The target is a bacterial dihydrofolate reductase.

Target sequence: MSLVFHDESRSRPPGVEIEGHAIVSADGNISEADGTMPKALMNEADWALFQSALDRAAIVVLGRLGHQAHPNPGRRRLVLTGSVVGLVADPADPLAWCWNPATLAFEDVLERLEIAAGTVAVTGGTRVFDHFLGIGYDRFALSTATKVLIPDGRPCFTSDRPEPVLERHGLVSEGGRLIDAVNDVTAALWTRRHAAGTV

Starting minibinder sequence: MTPEERYKLIQREYKREAKRLGLTLAEFVARLREYAEKHAEVVDGVQYYRFPDGRLLLQSKASMSLMKAVVSDLD

Here is the predicted structure of the unmutated complex.
Amino acid sequence: MSLVFHDESRSRPPGVEIEGHAIVSADGNISEADGTMPKALMNEADWALFQSALDRAAIVVLGRLGHQAHPNPGRRRLVLTGSVVGLVADPADPLAWCWNPATLAFEDVLERLEIAAGTVAVTGGTRVFDHFLGIGYDRFALSTATKVLIPDGRPCFTSDRPEPVLERHGLVSEGGRLIDAVNDVTAALWTRRHAAGTV
Amino acid sequence: MTPEERYKLIQREYKREAKRLGLTLAEFVARLREYAEKHAEVVDGVQYYRFPDGRLLLQSKASMSLMKAVVSDLD
């Protein structure tokens, strides 16, 4: 029995990877101050990449505003909110749960939902993106709308522009590509410097 | 059909079937959730649902099949 050691930190199942998804303005914002997304950030090429990724994810993690704006039909959703204790299933939606991260660790959520493998797609907003910095991203899909400014908007991460934050948290860009030449939107995949876990 | 229209359609069908079966929406939704939890499979990092007819469906395509499977068990 003594061969079982204490896990000093909770570890997620090795088959679970955390993948962030954001489109940001040139000044690093994901929305207006009130949480709404301006039409200038609503890019069709980025949206298509994003929707494909969400269709493949084991669960989509988002905040209340994102959940309200885009219902994600047919996808499992974990809605971060301080309004519940622990993890509460939505009585009207078999694929939706509300989670209070102050009261229940993410690893316990994965255990309760029986998610042992697959991608956790983190889609914002700011508080959700920040929370998962602490847990750790395995990759982050960052699109930038380089012609768009949102003065006083909500940032992708609270502490700094997205790129230095991702770098400080162990990710490197694999180079951006232009996904919409007319609107000057780029997409870049950020991955861990020591990429991919054990196969 | 937009994602909002799809969501409204799915919710309308859940309500209709729950009522037909003599269940509250919450009771019917709990059955759908139990089925989804028991029949989720991950293949090469992608999550699917397995159905009684043997099909393995991507989650975005599975909402009506999930409902049909649960209704079949209850009828």

All structures and effects on binding described here are computed rather than measured, and may be mistaken.

## Variant 1

R6->Q + L32->I is predicted to strengthen binding and replaces the starting design as the baseline. Both positions keep their partners: residue 6 in helix 1 rests against target P73, and residue 32 in helix 2 against target P94. Elsewhere, binder V42 reaches target G118, while binder Q59 loses a hydrogen bond to the backbone of target R76. These shifts do not clearly explain the gain, and neither substitution can be credited alone.

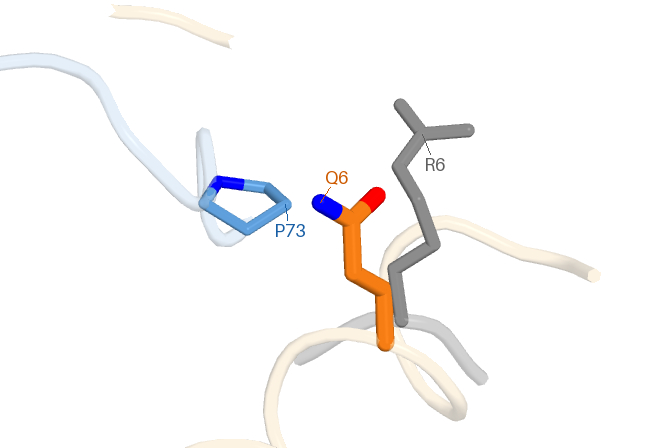
R6->Q beside target P73, with the old side chain in gray, the new one in orange and the target in blue. Only one of the repeated predictions is pictured each time, with dashes for its possible hydrogen bonds; the discussion ignores those that don't recur across predictions.

## Variant 2

D44->E leaves predicted binding about the same and is not kept. Neither acidic side chain makes a lasting contact with the target from this loop, so the extra methylene probably has little to act on.

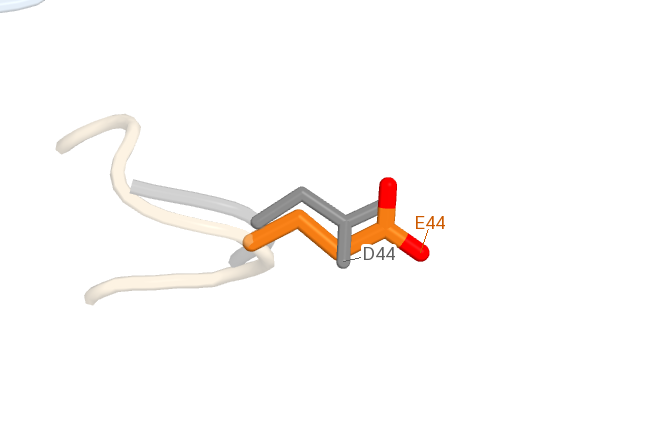
D44->E, with no target residue near enough to draw.

## Variant 3

With E4->R, the design is expected to be a much weaker binder. The helix 1 glutamate lies against target P71, whereas the arginine variant cannot be placed reliably on the target. The charge reversal may be responsible, though that contact alone does not explain so large a loss.

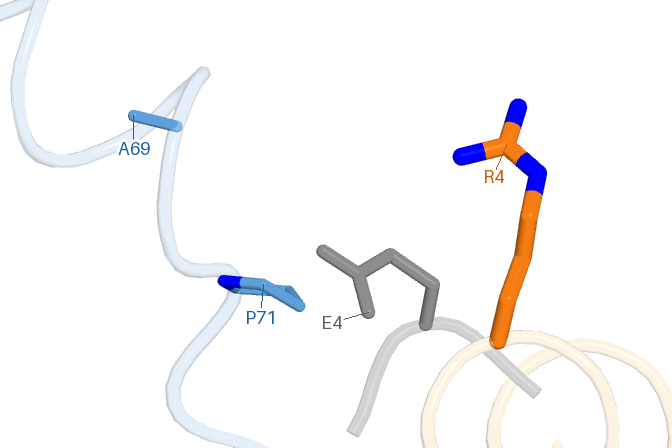
E4->R overlaid on the baseline pose, near target A69 and P71.

## Variant 4

V29->N outperforms the baseline in silico and is carried forward. In helix 2, valine lies along the target loop from P91 to P94. Asparagine keeps the P94 contact and forms a hydrogen bond to the backbone of P91. Binder L25 leaves target A92, and binder Q59 meets target G74. Loops often expose unpaired backbone groups, and satisfying one with a small amide plausibly outweighs the lost packing.

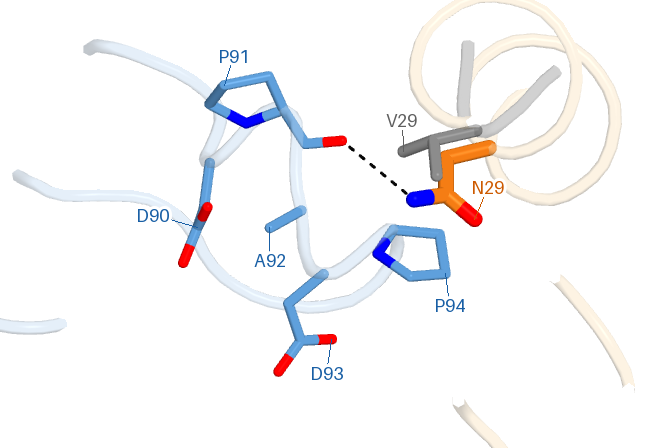
V29->N beside target residues D90 to P94.

## Variant 5

Y7->V + N29->V is predicted to weaken binding greatly. In helix 1, valine retains the tyrosine's contacts with target P71 and P73 but loses its packing and hydrogen bond with target D93. Position 29 gives up its bond to target P91. Since that reversal only undoes the more moderate gain of variant 4, the size of the drop suggests that binder Y7 matters too.

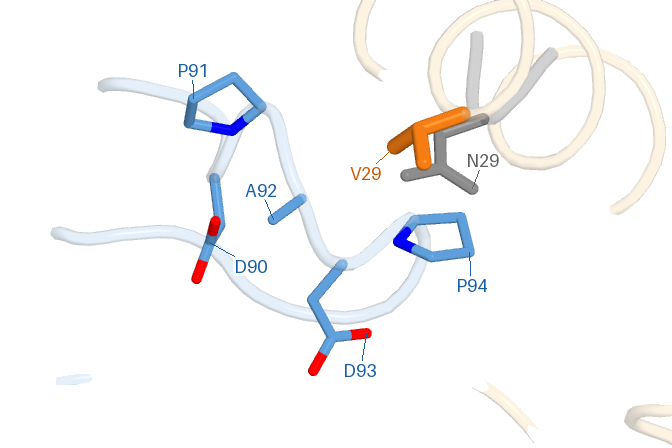
N29->V beside target residues D90 to P94.

## Variant 6

Q47->E underperforms by a wide margin in silico. The strand 2 glutamine pairs its backbone with target R56, touches target A58 and hydrogen-bonds to target R76. Glutamate forms a salt bridge with R76 but loses the other contacts, and those of binder V42 and Q59 also change. The ion pair apparently cannot repay the loss of a close fit along the backbone.

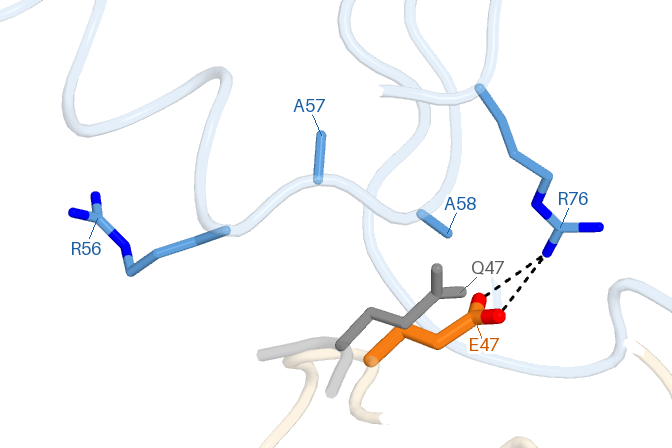
Q47->E among target R56, A57, A58 and R76.

## Variant 7

A much weaker binder is expected from S60->Y. Either side chain at this loop position touches target D55, but with tyrosine, binder Q47 loses its hydrogen bond to target R76 and binder Q59 parts from target G74. The large ring may displace its neighbours where serine fits easily.

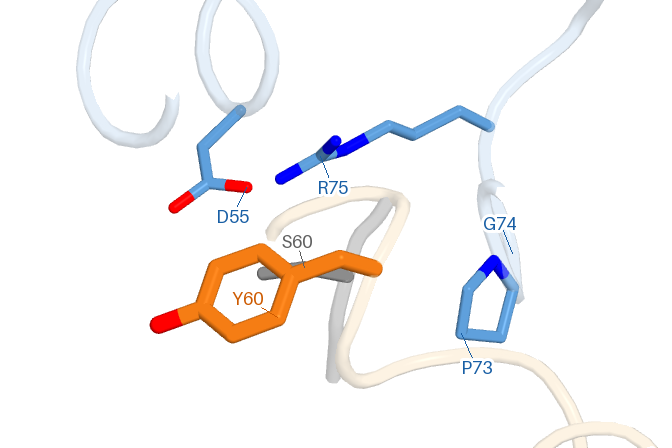
S60->Y near target D55, P73, G74 and R75.

## Variant 8

R33->T is predicted to weaken binding sharply. From helix 2, arginine lies against target A89, P94 and W97 and hydrogen-bonds to the backbone of target D90 and P94. Threonine holds no lasting contact, and the binder shifts, losing contacts at its own P3 and Q59. A short side chain probably cannot replace arginine's combination of a long stem for packing and a tip that donates hydrogen bonds.

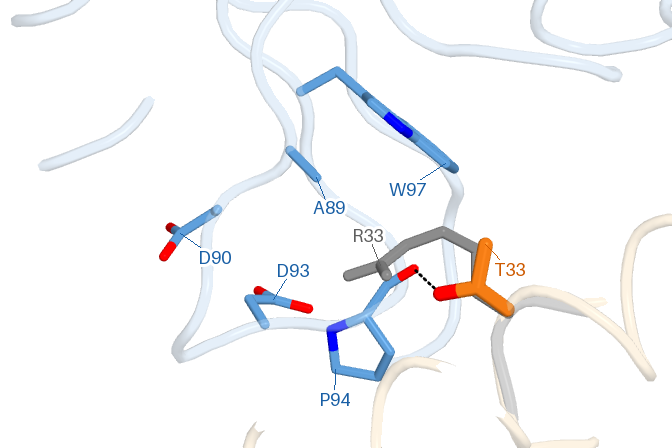
R33->T near target A89, D90, D93, P94 and W97.

## Variant 9

The Q59->Y variant is expected to be a far weaker binder. This loop glutamine hydrogen-bonds to the backbone of target L54 and A57 and rests on target G74 and R75. With tyrosine, no dependable binding arrangement emerges, which suggests that the site has too little room for a rigid aromatic ring.

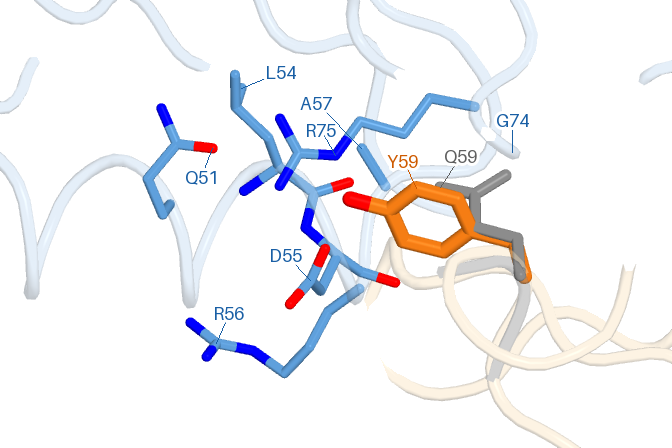
Q59->Y overlaid on the baseline pose, with target residues including L54, A57, G74 and R75.

## Variant 10

In silico, R33->I + Q47->L underperforms severely. The binder adopts a different pose, with its I33 against target V4 and T103 and its L47 against target V85. Neither aliphatic side chain can form the hydrogen bonds of the one it replaces, which may explain the move, although the two effects cannot be separated.

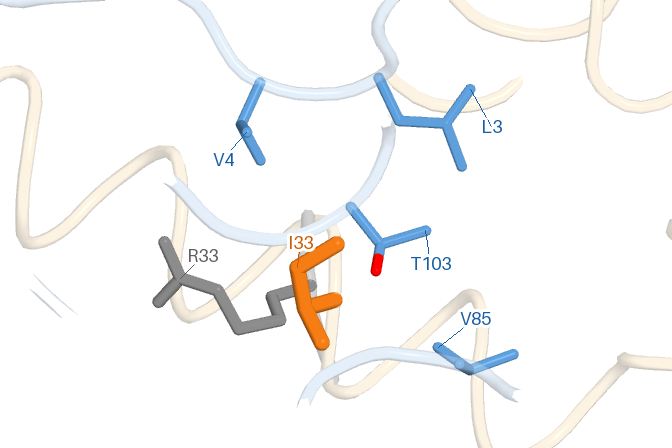
R33->I with the earlier binder overlaid on the new pose, near target L3, V4, V85 and T103.

## Variant 11

N29->W is predicted to weaken binding substantially. Where asparagine bonds to the backbone of target P91 and touches target P94, tryptophan leaves the binder's placement uncertain. The indole is probably too bulky to sit between helix 2 and the target loop.

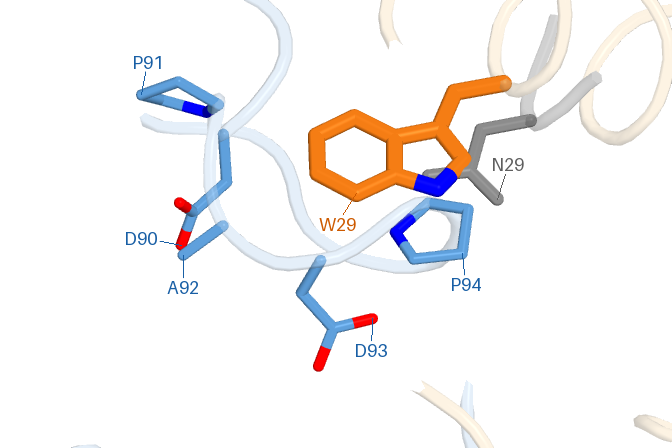
N29->W beside target residues D90 to P94.

## Variant 12

N29->M is expected to give a weaker binder. Methionine contacts target A92, D93 and P94 but cannot donate the hydrogen bond to target P91, and binder Q59 loses touch with target G74. As with valine, nonpolar packing here seems to be worth less than a well-placed amide.

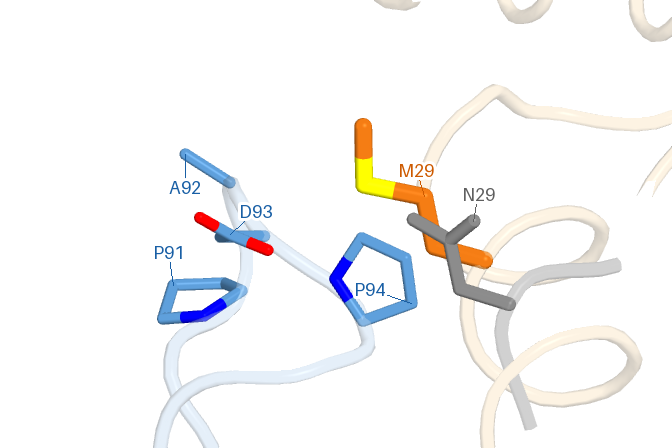
N29->M beside target residues P91 to P94.

## Variant 13

Q11->V performs about as well as the baseline in silico and is not adopted. The helix 1 glutamine hydrogen-bonds to the backbone of target A92, while valine has no persistent partner. That bond appears dispensable, perhaps because water serves both groups nearly as well.

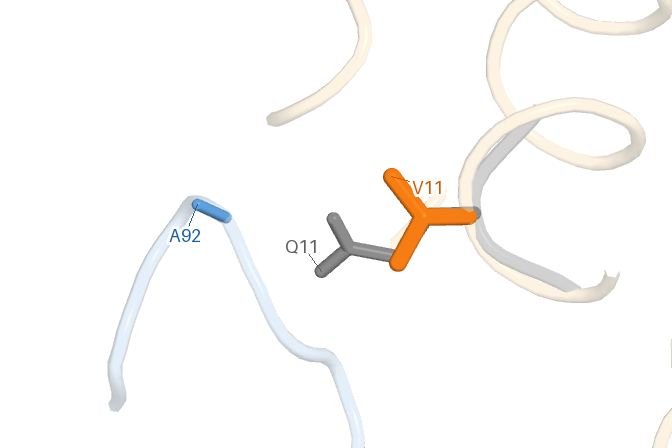
Q11->V near target A92.

## Variant 14

R33->L is expected to make a much weaker binder. Arginine's contacts with target A89, D90, P94 and W97 give way to a complex with no well-defined pose. Leucine offers hydrocarbon surface but less reach and no side-chain hydrogen bonds, so hydrophobicity alone seems insufficient here.

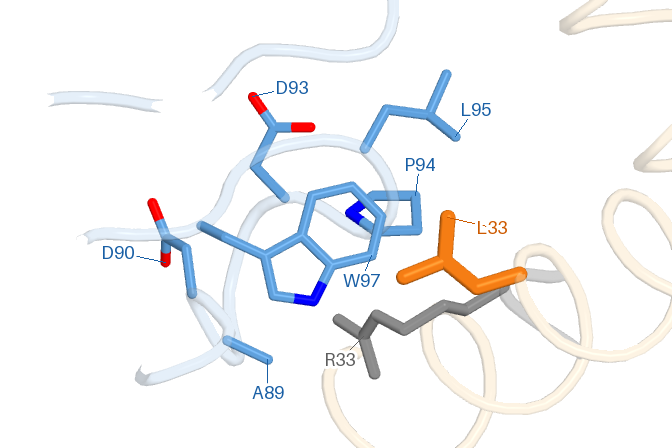
R33->L overlaid on the baseline pose, with target residues including A89, D90, P94 and W97.

## Variant 15

N29->Y + R33->W underperforms heavily in silico. Both original side chains hydrogen-bond to the backbone of the target segment from D90 to P94, and with aromatic rings in their place the binder finds no reliable position. Crowding and lost bonds are likely causes, but the share of each substitution is unknown.

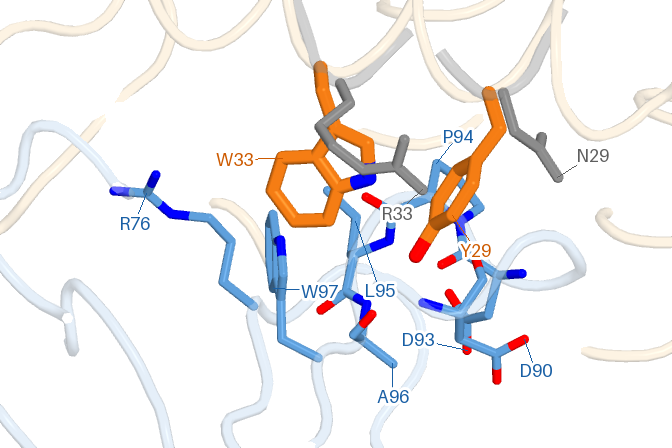
N29->Y + R33->W overlaid on the baseline pose, with target residues including R76, D90, P94 and W97.

## Variant 16

A40->R is predicted to strengthen binding greatly, and this variant becomes the baseline. The strand 1 alanine only grazes target R76, whereas arginine packs against it despite their shared positive charge. Binder I10 gains contact with target P73, binder V46 meets target D55, and binder Q47 pairs its backbone with that of D55. In exchange, binder P3 and Q6 leave P73, and binder R33 loses its bond to target D90.

Arginines can stack their flat guanidinium groups when water screens the repulsion. Such packing, together with a closer seating of strand 2, may account for the gain.

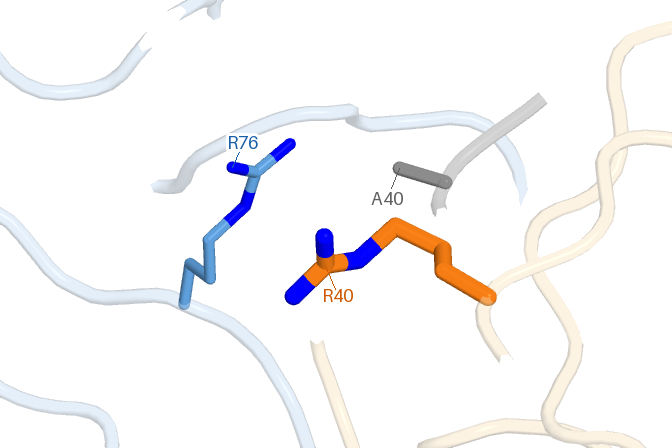
A40->R beside target R76.

## Variant 17

E37->Q makes little difference to predicted binding, so the baseline stands. The helix 2 glutamate sits near the like charge of target E114, and glutamine removes that pairing and hydrogen-bonds to target R76. Binder Q59 gains bonds to the backbone of target L54 and D55, while binder V46 loses contact with D55. The changes look favorable on balance and do not explain the neutral result.

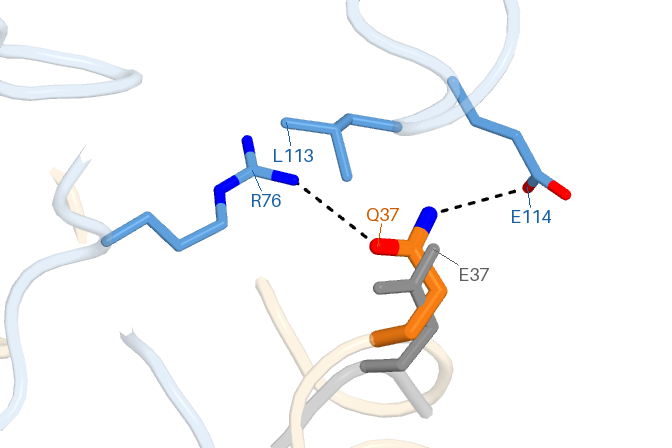
E37->Q near target R76, L113 and E114.

## Variant 18

With Q59->N, predicted binding is essentially unchanged, and the substitution is not kept. In the current baseline the glutamine only rests against target R75, and asparagine touches both R75 and target G74. The loop seems to accommodate either amide, in contrast to the much larger tyrosine.

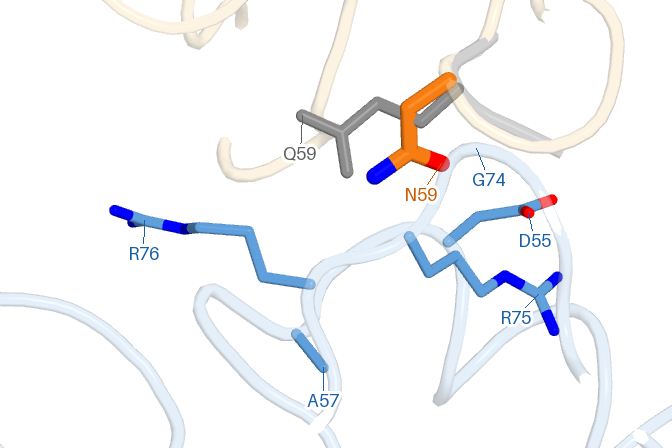
Q59->N among target D55, A57, G74, R75 and R76.

## What the target wants from a binder

The best design is variant 16, which carries R6->Q + V29->N + L32->I + A40->R and is expected to be a much stronger binder than the starting design.

Final sequence: MTPEEQYKLIQREYKREAKRLGLTLAEFNARIREYAEKHREVVDGVQYYRFPDGRLLLQSKASMSLMKAVVSDLD

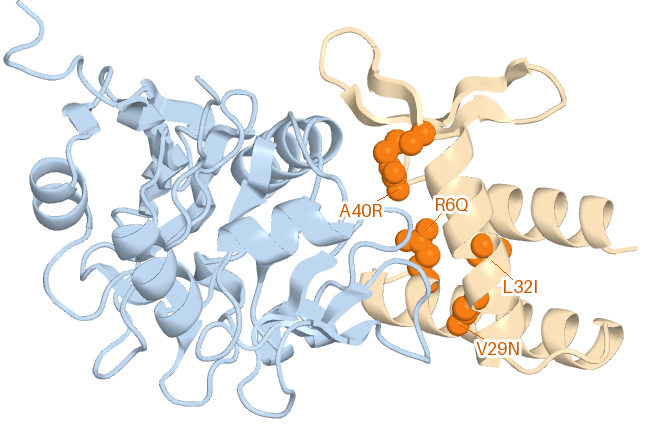
The final complex, with the target in pale blue, the binder in pale orange and the side chains that differ from the start as orange spheres.

The predictions favor a binder that holds the target loop around P91 and P94 through both backbone hydrogen bonds and packing. A small amide does best at binder position 29, ahead of valine, methionine and tryptophan. Position 33 favors arginine, apparently for its reach and hydrogen bonding, and every variant that replaces it fares far worse. Binder Y14 and I32 add nonpolar surface against target P94. Binder Y7 spans target P71, P73 and D93, a role suited to a ring with a polar tip, with binder I10 also covering P73.

A second patch centres on target D55 to A58 and G74 to R76. Here the predictions favor arginine at binder position 40, neutral glutamine at 47, either amide at 59 and a small serine at 60. Binder V46 and L58 lie against target D55, while binder Y49 and S63 bond to the backbone of target G74, though no variant tests these positions.

The predictions argue against aromatic bulk at binder positions 29, 59 and 60, a negative charge at 47 and arginine at 4, while positions 11, 37 and 44 tolerate the substitutions tried. Charge alone is a poor guide near target R76: a new salt bridge accompanies a large predicted loss, and a like-charged neighbour that packs against it brings a large predicted gain.